A minibinder against a bacterial NTP transferase domain-containing protein

A methionine sits in a loop just beyond the end of a β-strand, offering a flexible, nonpolar side chain among charged neighbors. Together, strand and loop form the center of a binding site on the target, a bacterial NTP transferase domain-containing protein. Its partner here is an 81-residue minibinder. None of these binders has been made or assayed, and all structures and outcomes are computed.

Target sequence: MKAIILAAGKGSRLGEYTKGNPKCLLRLGNETVLEREIRLLQEAGISRRDIYVVGGYKHEMLENIAPNMIVNMEYDKKDNSYSLGLALQTVYDDDVLILDADLCFDRELLEEIIDYPQKNVLLSKVSNDLEESTGIVTSEDGMVQAIGKKYQNTGFVYISIFKVGRETILSFRDALLSERSEKTWYPLAITEICKDYKFFNLTTKKRWHEIDFVEDYLETIELFQLGEKR

Starting binder: MGVFKLNSKKIAEKFLNYPPSDEPFIKEFENEDGNILIIERVGYKATIFVKVGDKSTLYQFDLSDEKQREAFKKILEKILD

The binder lays its fourth strand alongside the target's, pairing backbones at target M69 and V71. Binder F61 and Q68 rest against the loop methionine, M73, while binder D65 and K78 form salt bridges with target K77 and E63, respectively. Each variant is built on the baseline, the best design so far, and compared with it.

The modeled complex suggests that T57I, in the binder's fourth strand, does not change binding. Threonine already lies against target M69; isoleucine keeps that contact and also reaches target E63. Both are β-branched residues suited to a strand, which may make them interchangeable here. The baseline keeps T57.

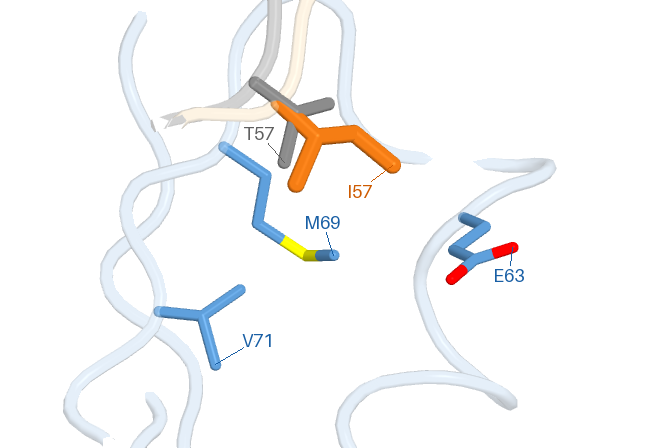
T57I beside target E63, M69 and V71, with the old side chain in gray, the new one in orange and target residues in blue. Only one of the repeated predictions is pictured each time, with dashes for its possible hydrogen bonds; the text counts only contacts that most of the models share.

The predicted effect of Q60Y on binding is an improvement, and this variant becomes the baseline. Glutamine at this fourth-strand position touches target L86. Tyrosine contacts both I70 and L86, hydrogen-bonds to the L86 backbone, and extends the main-chain pairing along target V71 and M73. The ring plausibly covers the nonpolar patch better and helps seat the strand.

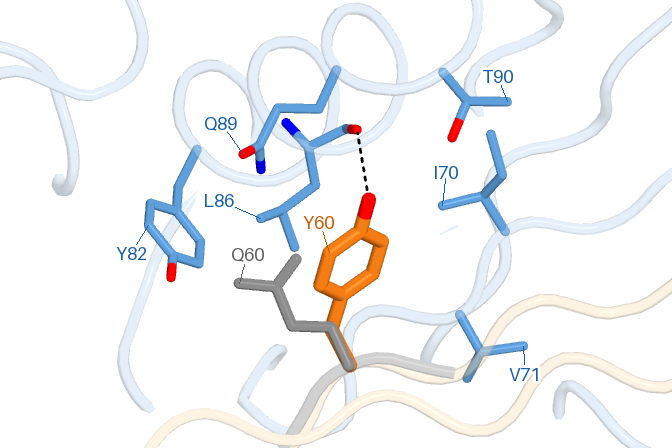
Q60Y with target I70, V71, L86 and their neighbors.

Under D65E and Q68E together, computed affinity moves downward, and neither is kept. In the binder's loop, E65 preserves the salt bridge to target K77. In its second helix, E68 loses glutamine's hydrogen bond to the backbone of target M73 and brings a negative charge close to target E74. That looks the likelier cost, although the mutations are not separated.

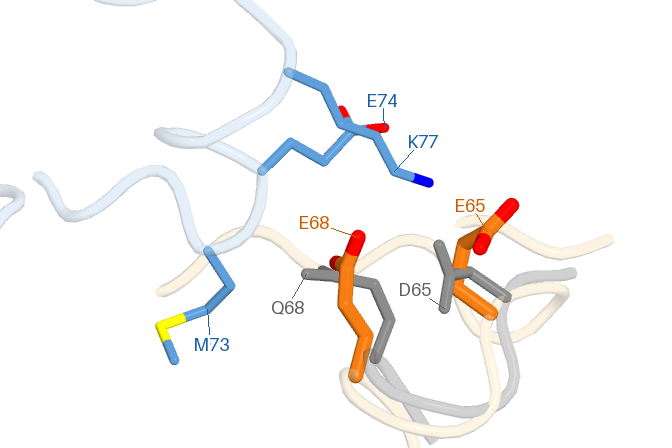
D65E and Q68E with target M73, E74 and K77.

Against the baseline, F61L is predicted to tie on binding. Either side chain reaches from the fourth strand to target M73, so this contact seems to need nonpolar surface without requiring a ring. F61 stays.

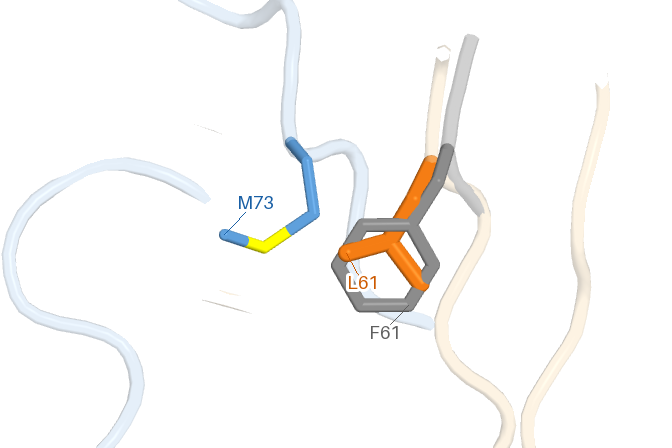
F61L beside target M73.

Modeling suggests that K78L, in the binder's second helix, loosens binding. Lysine pairs with target E63, whereas leucine finds no lasting partner. A salt bridge appears elsewhere, between binder K45 and target E74, but apparently does not repay the loss. The lysine is retained.

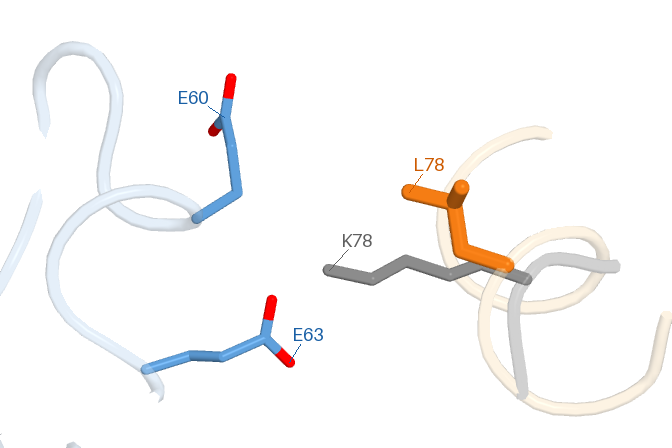
Binder K78L with target E60 and E63.

The computed effect of S56L with Q68N is an improvement, and both enter the baseline. On the fourth strand, leucine packs against target N68 and hydrogen-bonds to it through its own backbone, keeping serine's pairing with target M69 but not with P67. The binder's new N68 only grazes target M73 and E74, where glutamine made firmer contact. Nearby, binder K55 shifts its hydrogen bonding from the backbone of target N64 to that of E63 and A66, and binder L58 meets target I70, while a few other contacts lapse. The strand may be settling differently, but neither mutation can be credited alone.

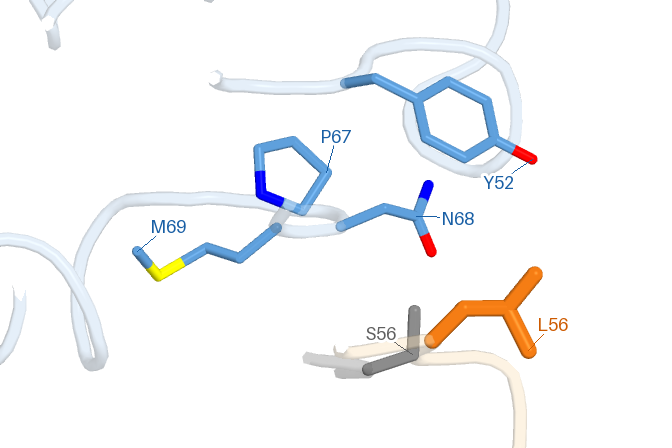
S56L with target Y52, P67, N68 and M69.

Under Y60V and K67N, predicted affinity falls, and the baseline stands. Valine preserves the strand pairing and the contact with target L86 but no longer reaches I70. In the second helix, asparagine gives up lysine's salt bridge to target D76, and binder I75 also loses touch with target M73. This variant alone cannot apportion the cost.

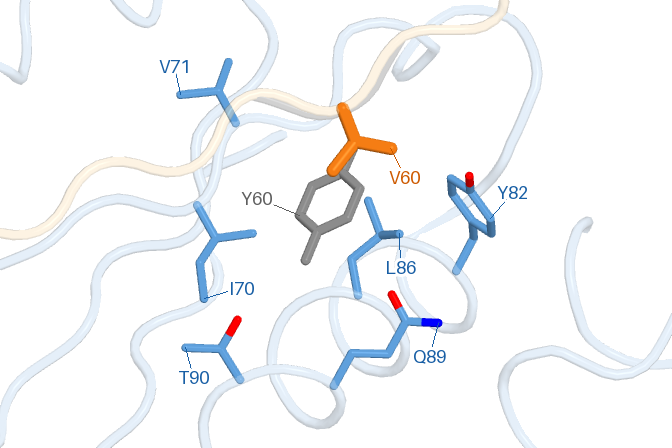
Y60V with target I70, V71, L86 and surrounding residues.

Against the baseline, L58P is expected to lose heavily on binding, and it is set aside. Leucine, in the middle of the fourth strand, pairs its backbone with target M69 and V71. Proline keeps the V71 bond and the packing on target I70, but has no amide hydrogen to donate, and the M69 bond disappears. Hydrogen bonds from binder K55 and L56 are also disturbed, suggesting that the disruption spreads along the strand.

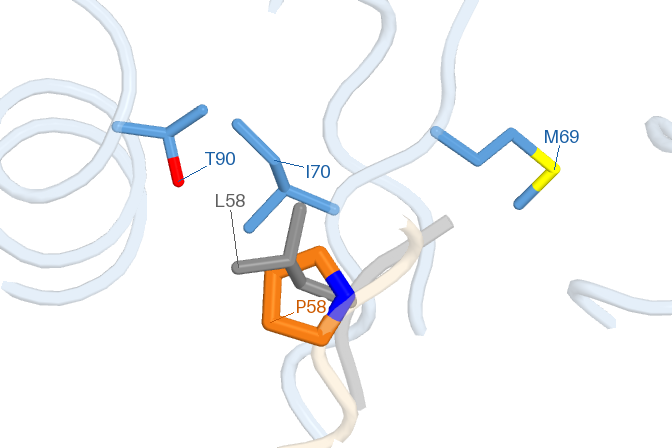
L58P with target M69, I70 and T90.

The modeled complex suggests that Y44D leaves binding unchanged. Neither residue makes a persistent contact with the target from this binder loop, which probably explains why so different a side chain is tolerated. Y44 remains.

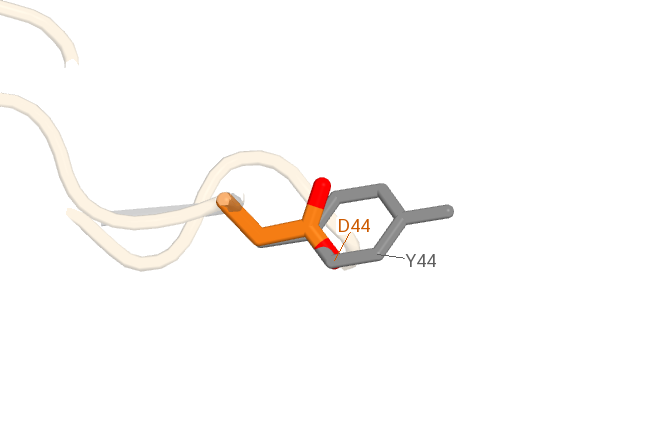
Y44D, with no target residue near enough to be drawn.

The predicted effect of Y59Q on binding is a large reduction, so the tyrosine stays. Both residues lie against target V71 from the fourth strand, and the contacts alone do not explain the drop. One possibility is that a broad, rigid ring covers this surface in a way that a flexible, polar amide cannot.

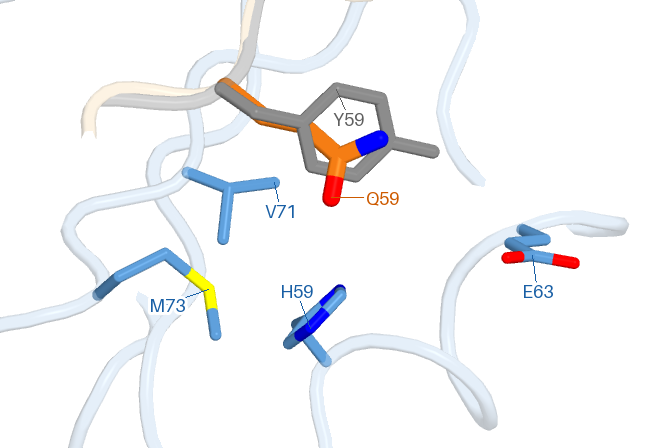
Y59Q with target H59, E63, V71 and M73.

Under L58W and A71Y, computed affinity holds about level. Tryptophan maintains the backbone pairing with target M69 and V71 while trading contact with I70 for Y52 and T90. In the second helix, tyrosine leans on target M73, which alanine scarcely reached, but binder I75 loses its own contact there. Gains and losses may cancel, and neither mutation is adopted. Set beside proline, the result suggests that an intact backbone matters more at binder position 58 than side-chain size.

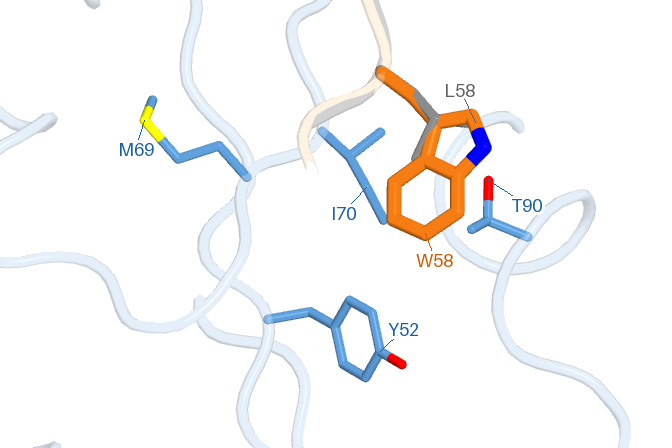
L58W with target Y52, M69, I70 and T90.

Against the baseline, D54W is predicted to win on binding, and it is carried forward. Aspartate, in the loop before the fourth strand, only brushes target N68. Tryptophan spreads against target R48, R49 and P67. An indole ring suits both proline rings and the flat, charged ends of arginines, so the gain plausibly comes from this added surface.

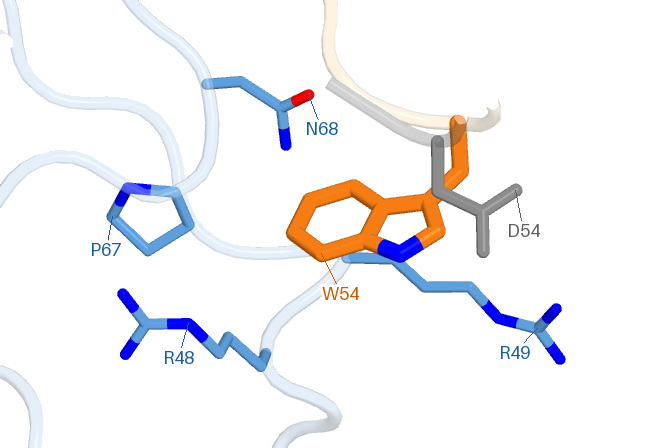
D54W with target R48, R49, P67 and N68.

The model suggests that K45V, in the binder's third strand, weakens binding. Lysine sits near the like charge of target K78, and valine has no stable target contact, so the exchange might seem a relief. Binder T57 even gains contact with target M69, and binder N68 a hydrogen bond to target E74. These contacts leave the loss unexplained, and K45 is kept.

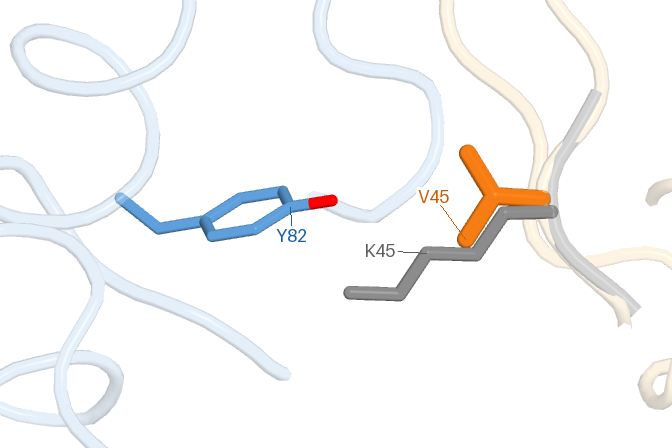
K45V near target Y82.

The computed effect of K67E on binding is neutral. The mutation turns a salt bridge from the second helix to target D76 into a meeting of two negative charges, perhaps well screened by water. K67 stays, but its bridge seems dispensable, which points to Y60V as the likelier cause of the earlier loss with K67N.

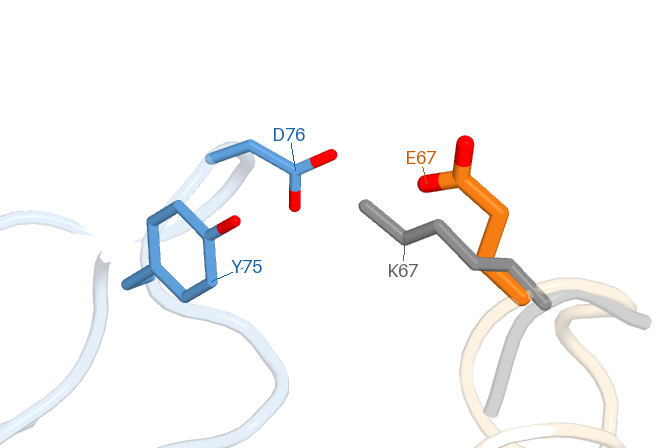
K67E with target Y75 and D76.

Under W54L, predicted affinity moves downward. The binder's loop loses its packing against target R48, R49 and P67, leaving only a glancing contact with target N68. Nonpolar character alone appears insufficient without the reach and flat face of tryptophan, which remains in the baseline.

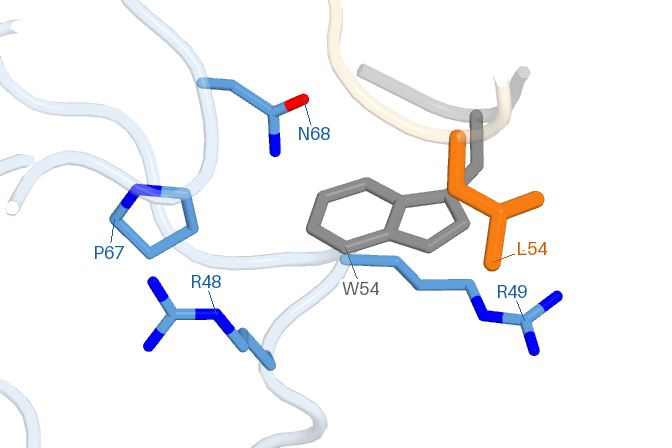
W54L with target R48, R49, P67 and N68.

Against the baseline, Y59D is expected to lose by a wide margin and is not kept. Tyrosine rests on target H59 and V71. With aspartate, the binder cannot be placed reliably on the target, so its new contacts are unknown. As with glutamine, removing the ring seems costly, and burying a charge beside the paired strands could add to the penalty.

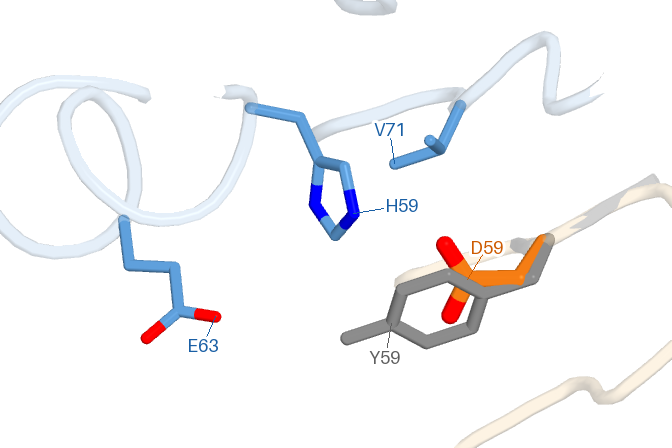
Y59D, laid onto the baseline's pose, with target H59, E63 and V71.

The modeled complex suggests that K55F, at the start of the fourth strand, loosens binding. Lysine touches target P67 and donates hydrogen bonds to the backbone of target E63 and A66. Phenylalanine cannot make those bonds and instead lies against target R48, R49 and P67, while binder W54 loses R48 and P67. The two rings appear to compete for one patch, and new contacts from binder L56 and Y60 do not seem to compensate. K55 is retained.

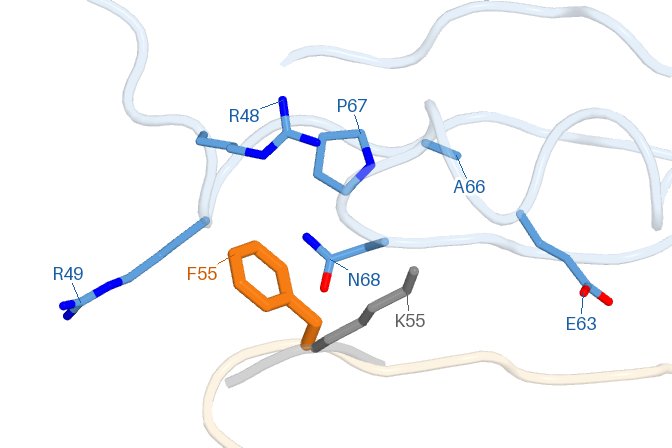
K55F with target R48, R49, E63, A66, P67 and N68.

The predicted effect of W54K on binding is a reduction, and the baseline keeps its tryptophan. Like aspartate and leucine in this loop, lysine merely skims target N68 and misses the packing on R48, R49 and P67. Repulsion from the arginines may contribute, but what all three lack is the broad ring.

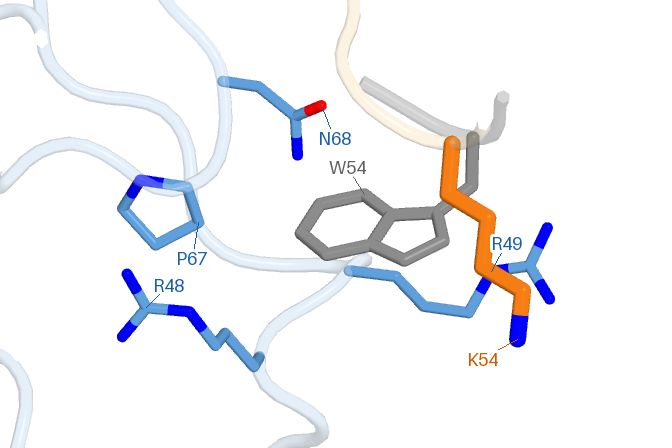
W54K with target R48, R49, P67 and N68.

The best design overall carries D54W, S56L, Q60Y and Q68N. It is predicted to bind far better than the starting binder, and its interface is modeled with confidence.

Final binder: MGVFKLNSKKIAEKFLNYPPSDEPFIKEFENEDGNILIIERVGYKATIFVKVGWKLTLYYFDLSDEKNREAFKKILEKILD

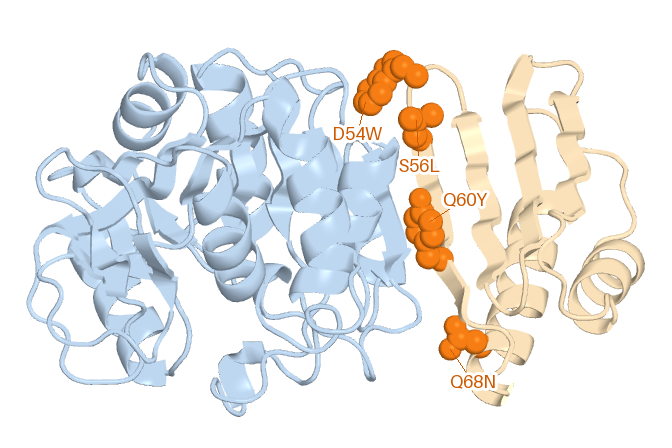
The whole final complex, with the target in pale blue, the binder in pale orange and side chains that differ from the start as orange spheres.

The predictions favor a binder that pairs an unbroken strand with the target's backbone at M69, V71 and M73, using binder positions 56, 58 and 60. Along this strand and its leading loop, they favor three aromatic side chains: W54 against target R48, R49 and P67, Y59 against target H59 and V71, and Y60 against target I70 and L86. Binder L56 and N68 are supported only as a pair. At binder position 61, either phenylalanine or leucine serves to meet the loop methionine.

Among charged binder residues, the predictions favor K55 for its hydrogen bonds to the target's backbone, K78 opposite target E63, and K45 for reasons that remain unclear, while the charge at position 67 matters little. They weigh most heavily against proline at binder position 58 and against glutamine or aspartate at 59. They also discourage a smaller, nonaromatic residue at 54, a competing ring at 55 and, less certainly, valine at 60 or an acid at 68 beside target E74.